# A minibinder for a bacterial DUF72 protein

The binder covers a patch of loops, short helical stretches and a few strand residues on a bacterial DUF72 domain-containing protein. This surface mixes aromatic rings with charged and polar side chains. All structures and outcomes described here come from computational prediction of the interface, and none is measured.

Target sequence: MRNCSRSLPWPALRPGPPPSSPAPVAPVAPPGAGCAGNKPAPRRSSTRGFVAGAGTPPLFNSLDKLAIPNLRLGTSSWSSEDWVGTFYPPGTSPADFLPEYAKHFDTVEVDSTFYRSPSRSMVKNWRERTPPGFVFAAKVPQVITHEKILEGCSAELKEFLDAMGLLGDKLGPLLFQFPYFNRKAFARAEDFMARLEPFLSALPVGFSYAVEVRNKGWIAPRLLDLLRKKKIALALIDHPWMTLISELASKFDLITAGFTYVRWLGDRKGIEEKTKHLDRILVNREREMEMWIPAIEKLLKANVTVYGYFNNHYAGYAPGSIALFREVWQRMRSGAARRAV

Starting binder, 93 residues: MFETYPQMLARMNPEQRKVLEAFKEKAFDYVIAAGGSDLAKAKAKLKKSPEYKAALQAFRDVYDGDEDPDESFENFREMIMVGDGEHDGDDDE

Predicted starting complex, target first:
């Protein structure tokens, strides 16, 4: 009897992301350099208090001030030309975006993979253009999650895993993001679970996986128990149609793996109505951030590694959202310290 | 009411499926080229393309919903380009 689902079918260069120790500090601007992302005179300095206005060198080293073990914060994609003159120095060409990004962050979510698996040369370039310890999370191609919905997709999955595996020790979690499914697609959550379970059971070992669902009521004990059994993360998201993190954390044990995957997505349509340029904060997310921080602290205290990714559309400018998130966190820690007296 | 990709394909003949595939591939080219930037220019270019016009017509020809088929097609386009279509508000019991 063949037991091929148990063996390592994947010639991984290195299993999983590196340990929680932040051994490669993303290259940060030296003290006083001022090159971190939102450096001199963005086109608009309206976000001064969050990013550009911080004024103290190094600007994005505020992430290092929060240097919290097991917490890795990055953006969805590094490829934004809208960041030239804000996060990226003026005149930065697209070919230099990734190494410039990696000076300030030690992780990124790759979104282009949602459309097509990357070429081998593209993945080798990502590995070569980033420092040791940098981690790439990536979305699984939509042909698997949206078009074929887990059925008959083994060739597409193999192609994707073969390519992503070339990252070796820089490969982070792989995200299966599902769309909202109406009752014509799945009459009950149990029908989706019946399709999901055999797929997850057949996933190759040696990779870290996360699952995101967009049906609010499907985040319940049956899904959580399935994911926990397989050591697969539930992706936790900030999205207008999904349950608030504070409510989920009050109802459920959200730990299903040794890591968690967080996405701050926001209201994409709302941002697109306000701007064509994703280069500044347009929406104040402090209240939402205040709800997230206790939930993340609980995960970190349980020694769960957190991979957290901010979308440009969360507030208009993902690097600025990360800077504000750290500022809100620091304020909450200061307030908690005073109250403890 | 938003339907899945397989449900829509089940109502299409082979020529309509080929047209939809060509549209999907064009949309992916534009999203990848945008590289995480705002998609407004890519969406506008796509909307002018022969692939978009043919796919919209194929979608209209098989559309069986109660809403504007053109708006429903735009929601489908948003789902394939962004990964998130319009949520119709039905509860998942």
């Amino acid at each position: 009897m063949r037991n091929c689902s148990r063996s390592l079918p994947w010639p991984a260069l290195r299993p999983g992301p590196p340990p929680s120790s932040p051994a490669p500090v993303a290259p940060v601007a030296p003290p006083g350099a001022g090159c971190a992302g939102n450096k001199p005179a963005p086109r608009r300095s309206s976000t001064r208090g969050f990013v550009a206005g911080a004024g103290t060198p190094p600007l994005f080293n505020s992430l290092d001030k929060l240097a919290i073990p097991n917490l890795r914060l990055g953006t969805s994609s590094w490829s934004s030309e809208d960041w030239v003159g804000t996060f990226y120095p003026p005149g930065t060409s697209p070919a230099d975006f990734l190494p410039e990004y990696a000076k300030h962050f030690d992780t990124v979510e790759v979104d282009s993979t949602f459309y097509r698996s990357p070429s081998r040369s593209m993945v080798k370039n990502w590995r070569e253009r980033t420092p040791p310890g940098f981690v790439f999370a990536a979305k699984v191609p939509q042909v698997i999650t949206h078009e074929k919905i887990l059925e008959g997709c083994s060739a597409e999955l193999k192609e994707f895993l073969d390519a992503m595996g070339l990252l070796g020790d820089k490969l982070g979690p792989l995200l299966f993001q599902f769309p909202y499914f109406n009752r014509k697609a799945f009459a009950r959550a149990e029908d989706f679970m019946a399709r999901l379970e055999p797929f997850l059971s057949a996933l190759p070992v040696g990779f870290s996986y996360a699952v995101e669902v967009r049906n609010k009521g499907w985040i319940a004990p049956r899904l959580l128990d399935l994911l926990r059994k397989k050591k697969i993360a539930l992706a936790l998201i900030d999205h207008p149609w999904m349950t608030l993190i504070s409510e989920l954390a009050s109802k459920f044990d959200l730990i299903t793996a040794g890591f968690t995957y967080v996405r701050w997505l926001g209201d994409r349509k709302g941002i697109e109505e306000k701007t064509k340029h994703l280069d500044r904060i347009l929406v104040n997310r402090e209240r939402e951030m205040e709800m997230w921080i206790p939930a993340i602290e609980k995960l970190l205290k349980a020694n769960v590694t957190v991979y957290g990714y901010f979308n440009n559309h969360y507030a208009g400018y993902a690097p600025g959202s990360i800077a504000l998130f750290r500022e809100v966190w620091q304020r909450m820690r200061s307030g908690a310290a005073r109250r403890a007296v | 009411m938003f339907e899945t990709y397989p449900q829509m394909l089940a109502r299409m003949n082979p020529e309509q499926r080929k047209v939809l595939e060509a549209f999907k591939e064009k949309a992916f080219d534009y999203v990848i080229a945008a590289g995480g930037s705002d998609l407004a220019k890519a969406k506008a270019k796509l909307k002018k393309s022969p692939e978009y016009k043919a796919a919209l017509q194929a979608f209209r020809d098989v559309y069986d919903g109660d809403e504007d088929p053109d708006e429903s097609f735009e929601n489908f386009r948003e789902m394939i380009m962004v990964g998130d279509g319009e949520h119709d508000g039905d509860d998942d019991e």

Each mutant is built on the best design so far and compared with it. Edited positions always belong to the binder.

## 1. Positions 28 and 82

Changing F to N at position 28 and V to Y at position 82 is predicted to be neutral. In helix 2, F28 lies against target Y115 and Q142. N28 gives up Q142 but stays beside Y115 and hydrogen-bonds to its backbone, which may offset the lost ring. In helix 5, Y82 meets target R268 as the valine does. The starting design stays.

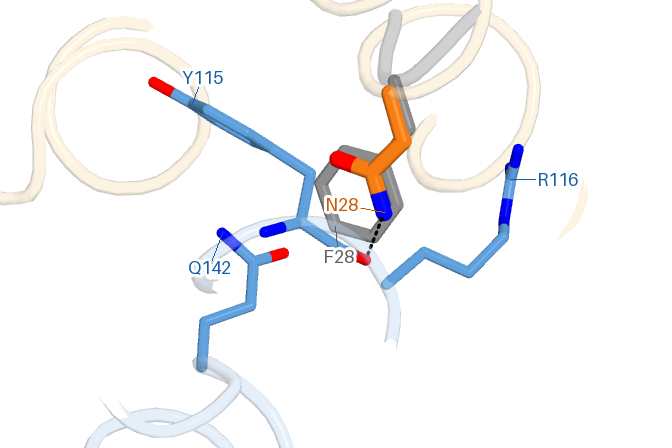
F to N at position 28 near target Y115, R116 and Q142, with the old side chain gray, the new one orange and target residues blue. Only one of the repeated predictions is pictured each time, with dashes for its possible hydrogen bonds; the text counts only contacts that most of the models share.

## 2. Positions 40 and 82

A to M at position 40, with V to Y at position 82, is predicted to boost binding. In helix 3, A40 reaches only target K276, whereas the long, flexible methionine also reaches E272 and L278. Y82 remains against R268. The pose shifts, and binder D38 leaves the like-charged target E272. Added nonpolar contact from M40 is a plausible cause, though neither edit is tested alone. Both are carried forward.

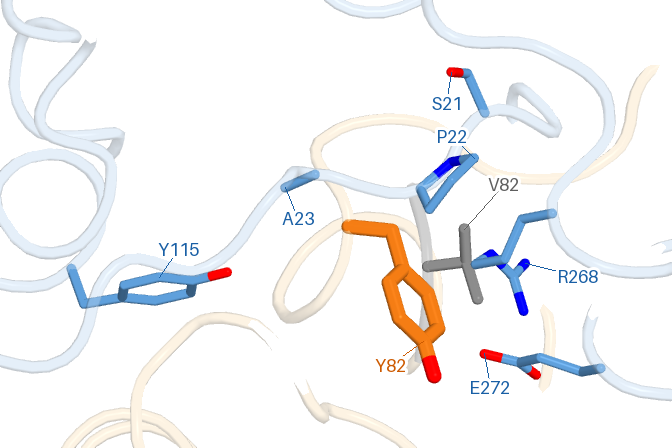
V to Y at position 82, with target Y115, R268 and E272.

## 3. Positions 6 and 39

The calculation strongly disfavors P to S at position 6 combined with L to Y at position 39. P6 in helix 1 rests against target E147 and I149, while loop residue L39 only grazes Y115. The mutant cannot be placed reliably on the target, so there are no new contacts to explain the result. It is discarded.

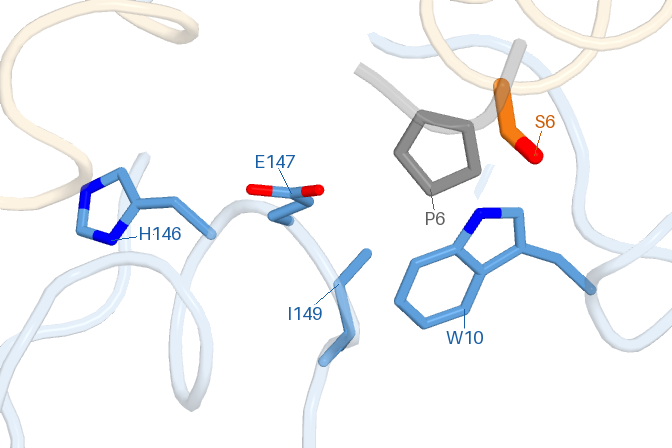
P to S at position 6, overlaid on the earlier pose beside target H146, E147 and I149.

## 4. Positions 2 and 81

With F to I at position 2 and M to D at position 81, the modelled interface deteriorates sharply. F2, in the N-terminal loop, has no consistent partner at this stage, and I2 gains a backbone hydrogen bond to target N182. D81 keeps the methionine's backbone bond to target Y115. The pose moves, and binder D84 loses its bond to target Y180. A charge replacing a hydrophobic side chain may unsettle helix 5, but the contacts do not establish this. Neither edit is kept.

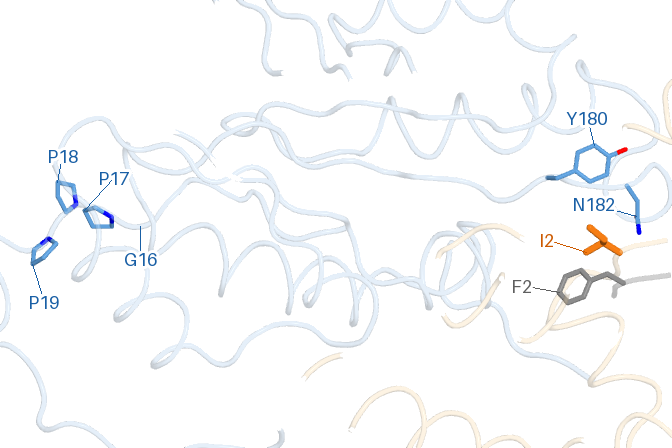
F to I at position 2, with target Y180 and N182.

## 5. Positions 31 and 78

V to A at position 31 and E to D at position 78 are together predicted to be beneficial. Both shorten a side chain. A31 in helix 2 still touches target Y115, and D78 in helix 5 keeps the salt bridge to R268 while losing the one to K269. In the shifted pose, binder Q7, G36 and D38 gain hydrogen bonds to target N182, Y115 and S80, respectively. The smaller residues may let the binder seat better. This becomes the best design so far.

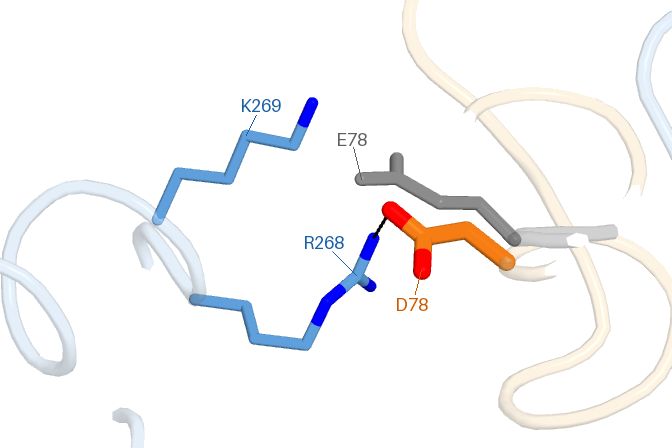
E to D at position 78, with target R268 and K269.

## 6. Positions 24 and 36

K to P at position 24, paired with G to A at position 36, is predicted to diminish binding greatly. K24 forms a salt bridge with target E147, and the backbone of loop residue G36 bonds to Y115. No dependable pose emerges for the mutant. Proline removes the charge and may distort helix 2, while alanine may restrict a turn that needs glycine. Both edits are dropped.

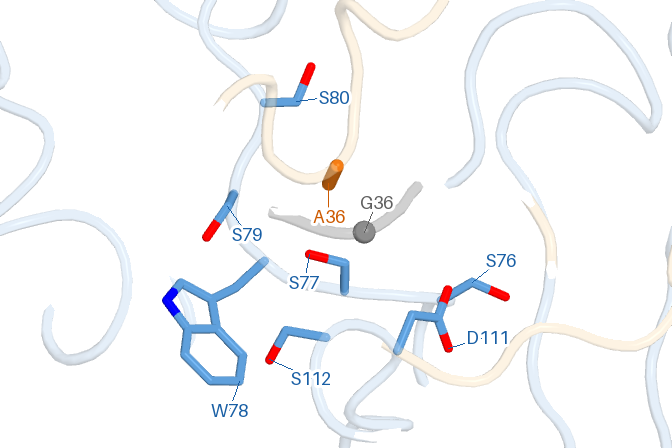
G to A at position 36, overlaid on the earlier pose near target S76 to S80, D111 and S112.

## 7. Positions 2 and 80

The pair F to Y at position 2 and I to D at position 80 is predicted to be highly deleterious. F2 now lies against target Y180 and bonds through its backbone to N182, but Y2 holds neither contact. In helix 5, D80 loses the isoleucine's backbone bond to target Q142 and sits near E147, where repulsion is likely. Either edit could be responsible, and the mutant is set aside.

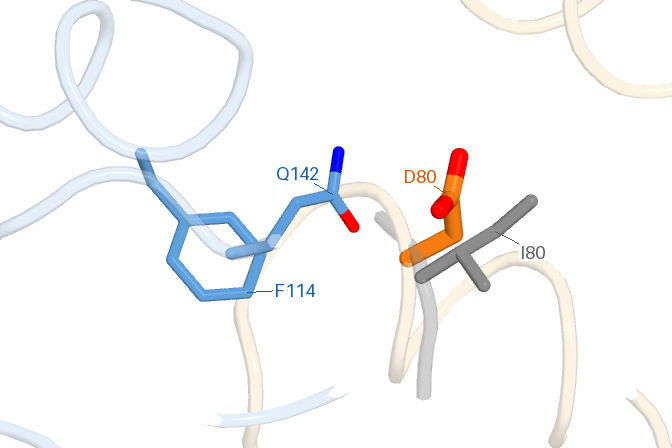
I to D at position 80, with target F114 and Q142.

## 8. Positions 41 and 82

K to N at position 41 and Y to Q at position 82 leave predicted binding about the same. Position 41 in helix 3 only brushes the target with either residue. Y82 lies along target R268 and hydrogen-bonds to E272, and Q82 loses both contacts. New ones from binder I32 and G35 to target S112 may compensate. The best design so far stands.

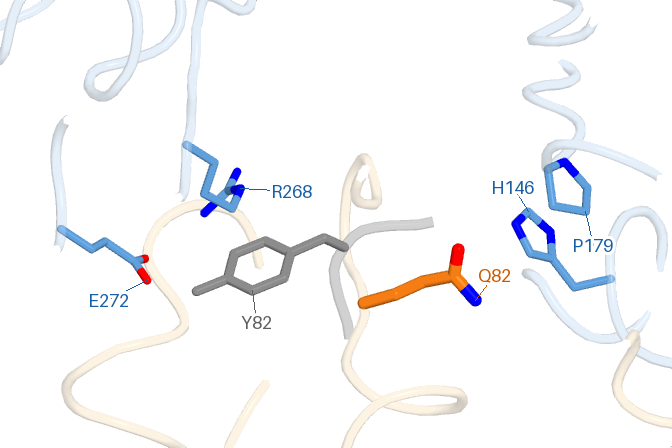
Y to Q at position 82, with target H146, P179, R268 and E272.

## 9. Positions 87 and 92

The calculation is indifferent to H to I at position 87 with D to Q at position 92. Both sit in the C-terminal tail. H87 touches target Y180 and W241, and I87 keeps only W241, whose ring suits a nonpolar neighbor. Position 92 stays peripheral. Binder D84 trades its bond to target Y180 for a salt bridge with R268, perhaps an even exchange. The edits are not adopted.

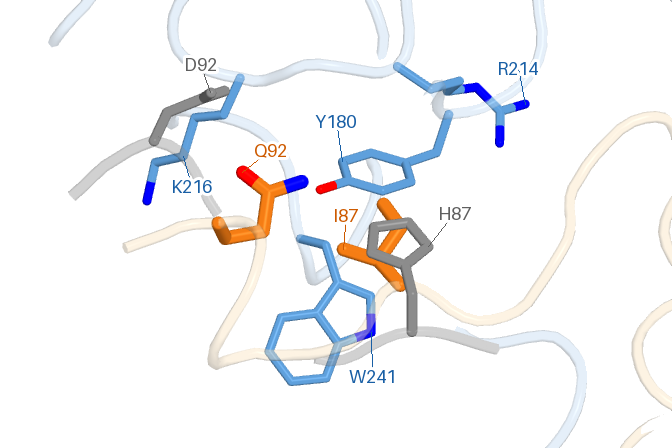
H to I at position 87 and D to Q at position 92, with the old binder overlaid on the new pose near target Y180, R214, K216 and W241.

## 10. Positions 31 and 82

For A to G at position 31 plus Y to Q at position 82, the modelled interface holds roughly steady. Without the methyl group, G31 scarcely reaches target Y115. Q82 retains contact with R268 but loses the bond to E272. Binder D78 loses its salt bridge to R268, while binder K43 escapes that arginine's like charge, so the effects may cancel. Nothing is carried forward.

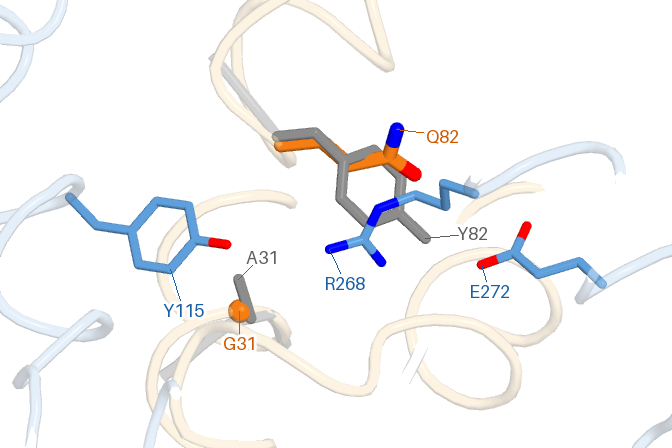
A to G at position 31 and Y to Q at position 82, with target Y115, R268 and E272.

## 11. Positions 5 and 37

Y to D at position 5 together with S to D at position 37 is disfavored by the calculation. Y5 in helix 1 rests against target E147, whereas D5 finds no lasting partner. Loop residue S37 bonds to the backbone of target S76; D37 bonds to N311 instead and approaches D111. The pose shifts, and binder F2 and T4 lose their contacts with target residues 180 to 182. Adding acids where the target is already acidic probably hurts. Neither edit is retained.

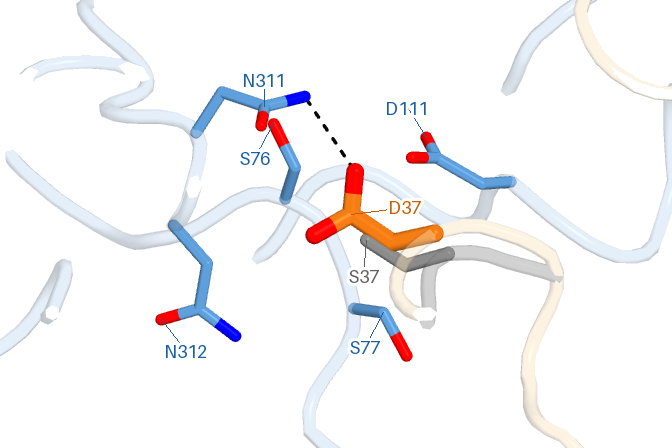
S to D at position 37, with target S76, D111 and N311.

## 12. Positions 2 and 32

Combining F to I at position 2 with I to M at position 32 is predicted to be neutral. I2 loses target Y180 but keeps the backbone bond to N182. In helix 2, M32 covers target Y115 and R116 as isoleucine does, a conservative hydrophobic swap. That I2 is tolerated here points to D81 as the trouble in mutant 4, although the backgrounds differ. The best design so far is unchanged.

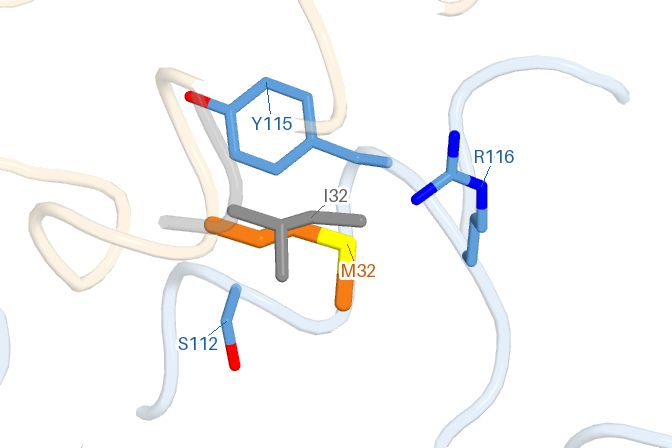
I to M at position 32, with target S112, Y115 and R116.

## 13. Positions 34 and 80

The modelled interface deteriorates severely with A to R at position 34 and I to S at position 80. A34 in helix 2 just grazes target S79, and the I80 backbone bonds to Q142. The mutant has no trustworthy pose. Arginine may crowd its site, and the resemblance to mutant 7 hints that position 80 prefers a hydrophobic residue. Both edits are rejected.

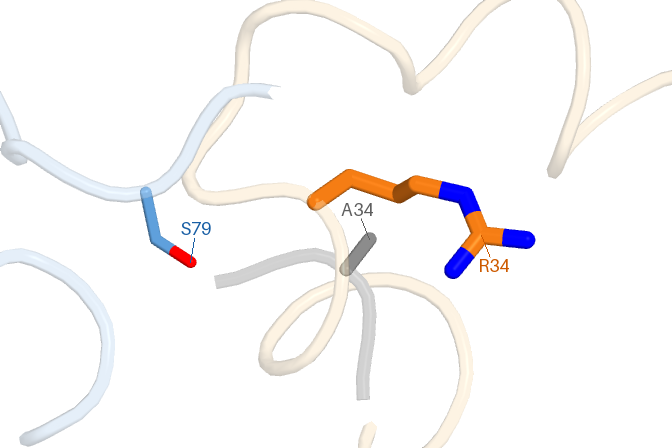
A to R at position 34, with target S79.

## 14. Positions 82 and 86

Y to H at position 82 and E to F at position 86 make little difference to predicted binding. H82 stays against target R268 without the bond to E272. In the tail, E86 touches target K269, while F86 meets W241. That aromatic pairing may balance the lost bond. The mutant is not kept.

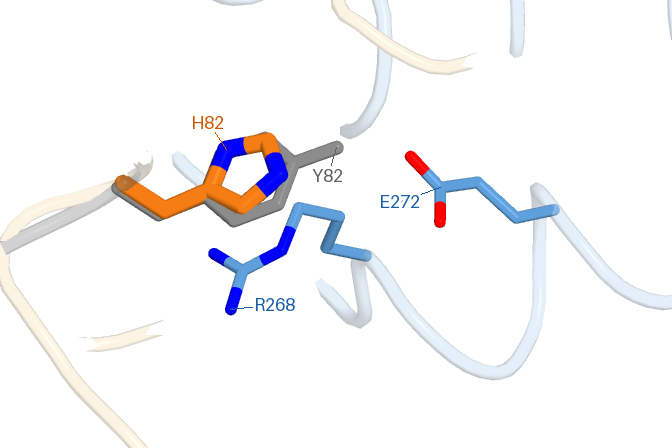
Y to H at position 82, with target R268 and E272.

## 15. Positions 3 and 6

E to K at position 3, alongside P to V at position 6, is predicted to be deleterious. Loop residue E3 is only loosely near target N182, and K3 lies against K184, another positive side chain. V6 loses the proline's contact with target I149. Binder F2 and T4 also detach. As in mutant 3, removing proline may disturb the start of helix 1. The edits are discarded.

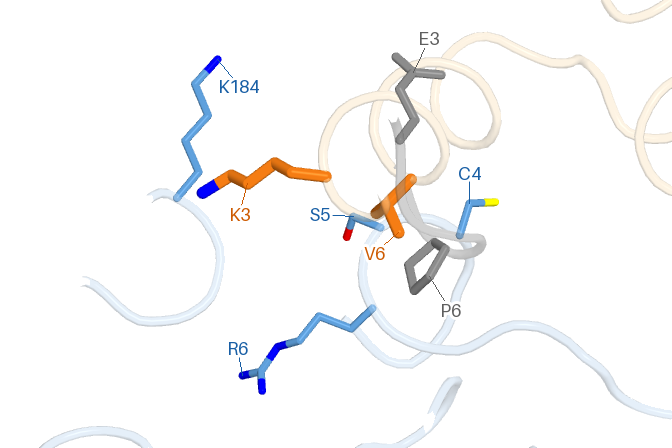
E to K at position 3 and P to V at position 6, with the old binder overlaid on the new pose and target K184 among the residues drawn.

## The resulting design

Mutant 5 is the best overall, with a confidently predicted interface that improves on the start. It carries V to A at position 31, A to M at position 40, E to D at position 78 and V to Y at position 82.

Final binder: MFETYPQMLARMNPEQRKVLEAFKEKAFDYAIAAGGSDLMKAKAKLKKSPEYKAALQAFRDVYDGDEDPDESFENFRDMIMYGDGEHDGDDDE

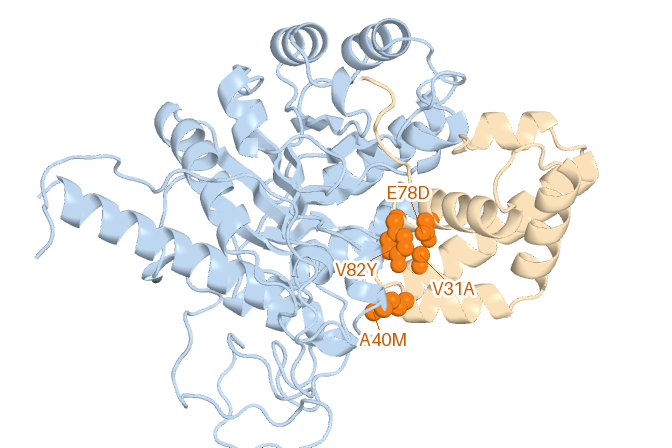
The final complex, with the target pale blue, the binder pale orange and side chains that differ from the start as orange spheres.

## What this target wants

The predictions favor a helix 2 that covers target Y115 and R116, with a small residue at binder position 31 and a hydrophobic one at 32. Around these, binder E25 and D29 pair with target R116, and K24 with E147. A long nonpolar side chain at position 40 suits target E272, K276 and L278, and the acids at 78 and 84 complement R268 and R214. Positions 82, 86, 87 and 92 appear tolerant.

Because edits come in pairs, the cautions are inferences. The predictions favor keeping P6, K24, G36 and the hydrophobic I80 and M81, and preserving the N-terminal contacts with target residues 180 to 182. They argue against bulk at position 34, proline within helix 2, and new acids near target E147 or D111.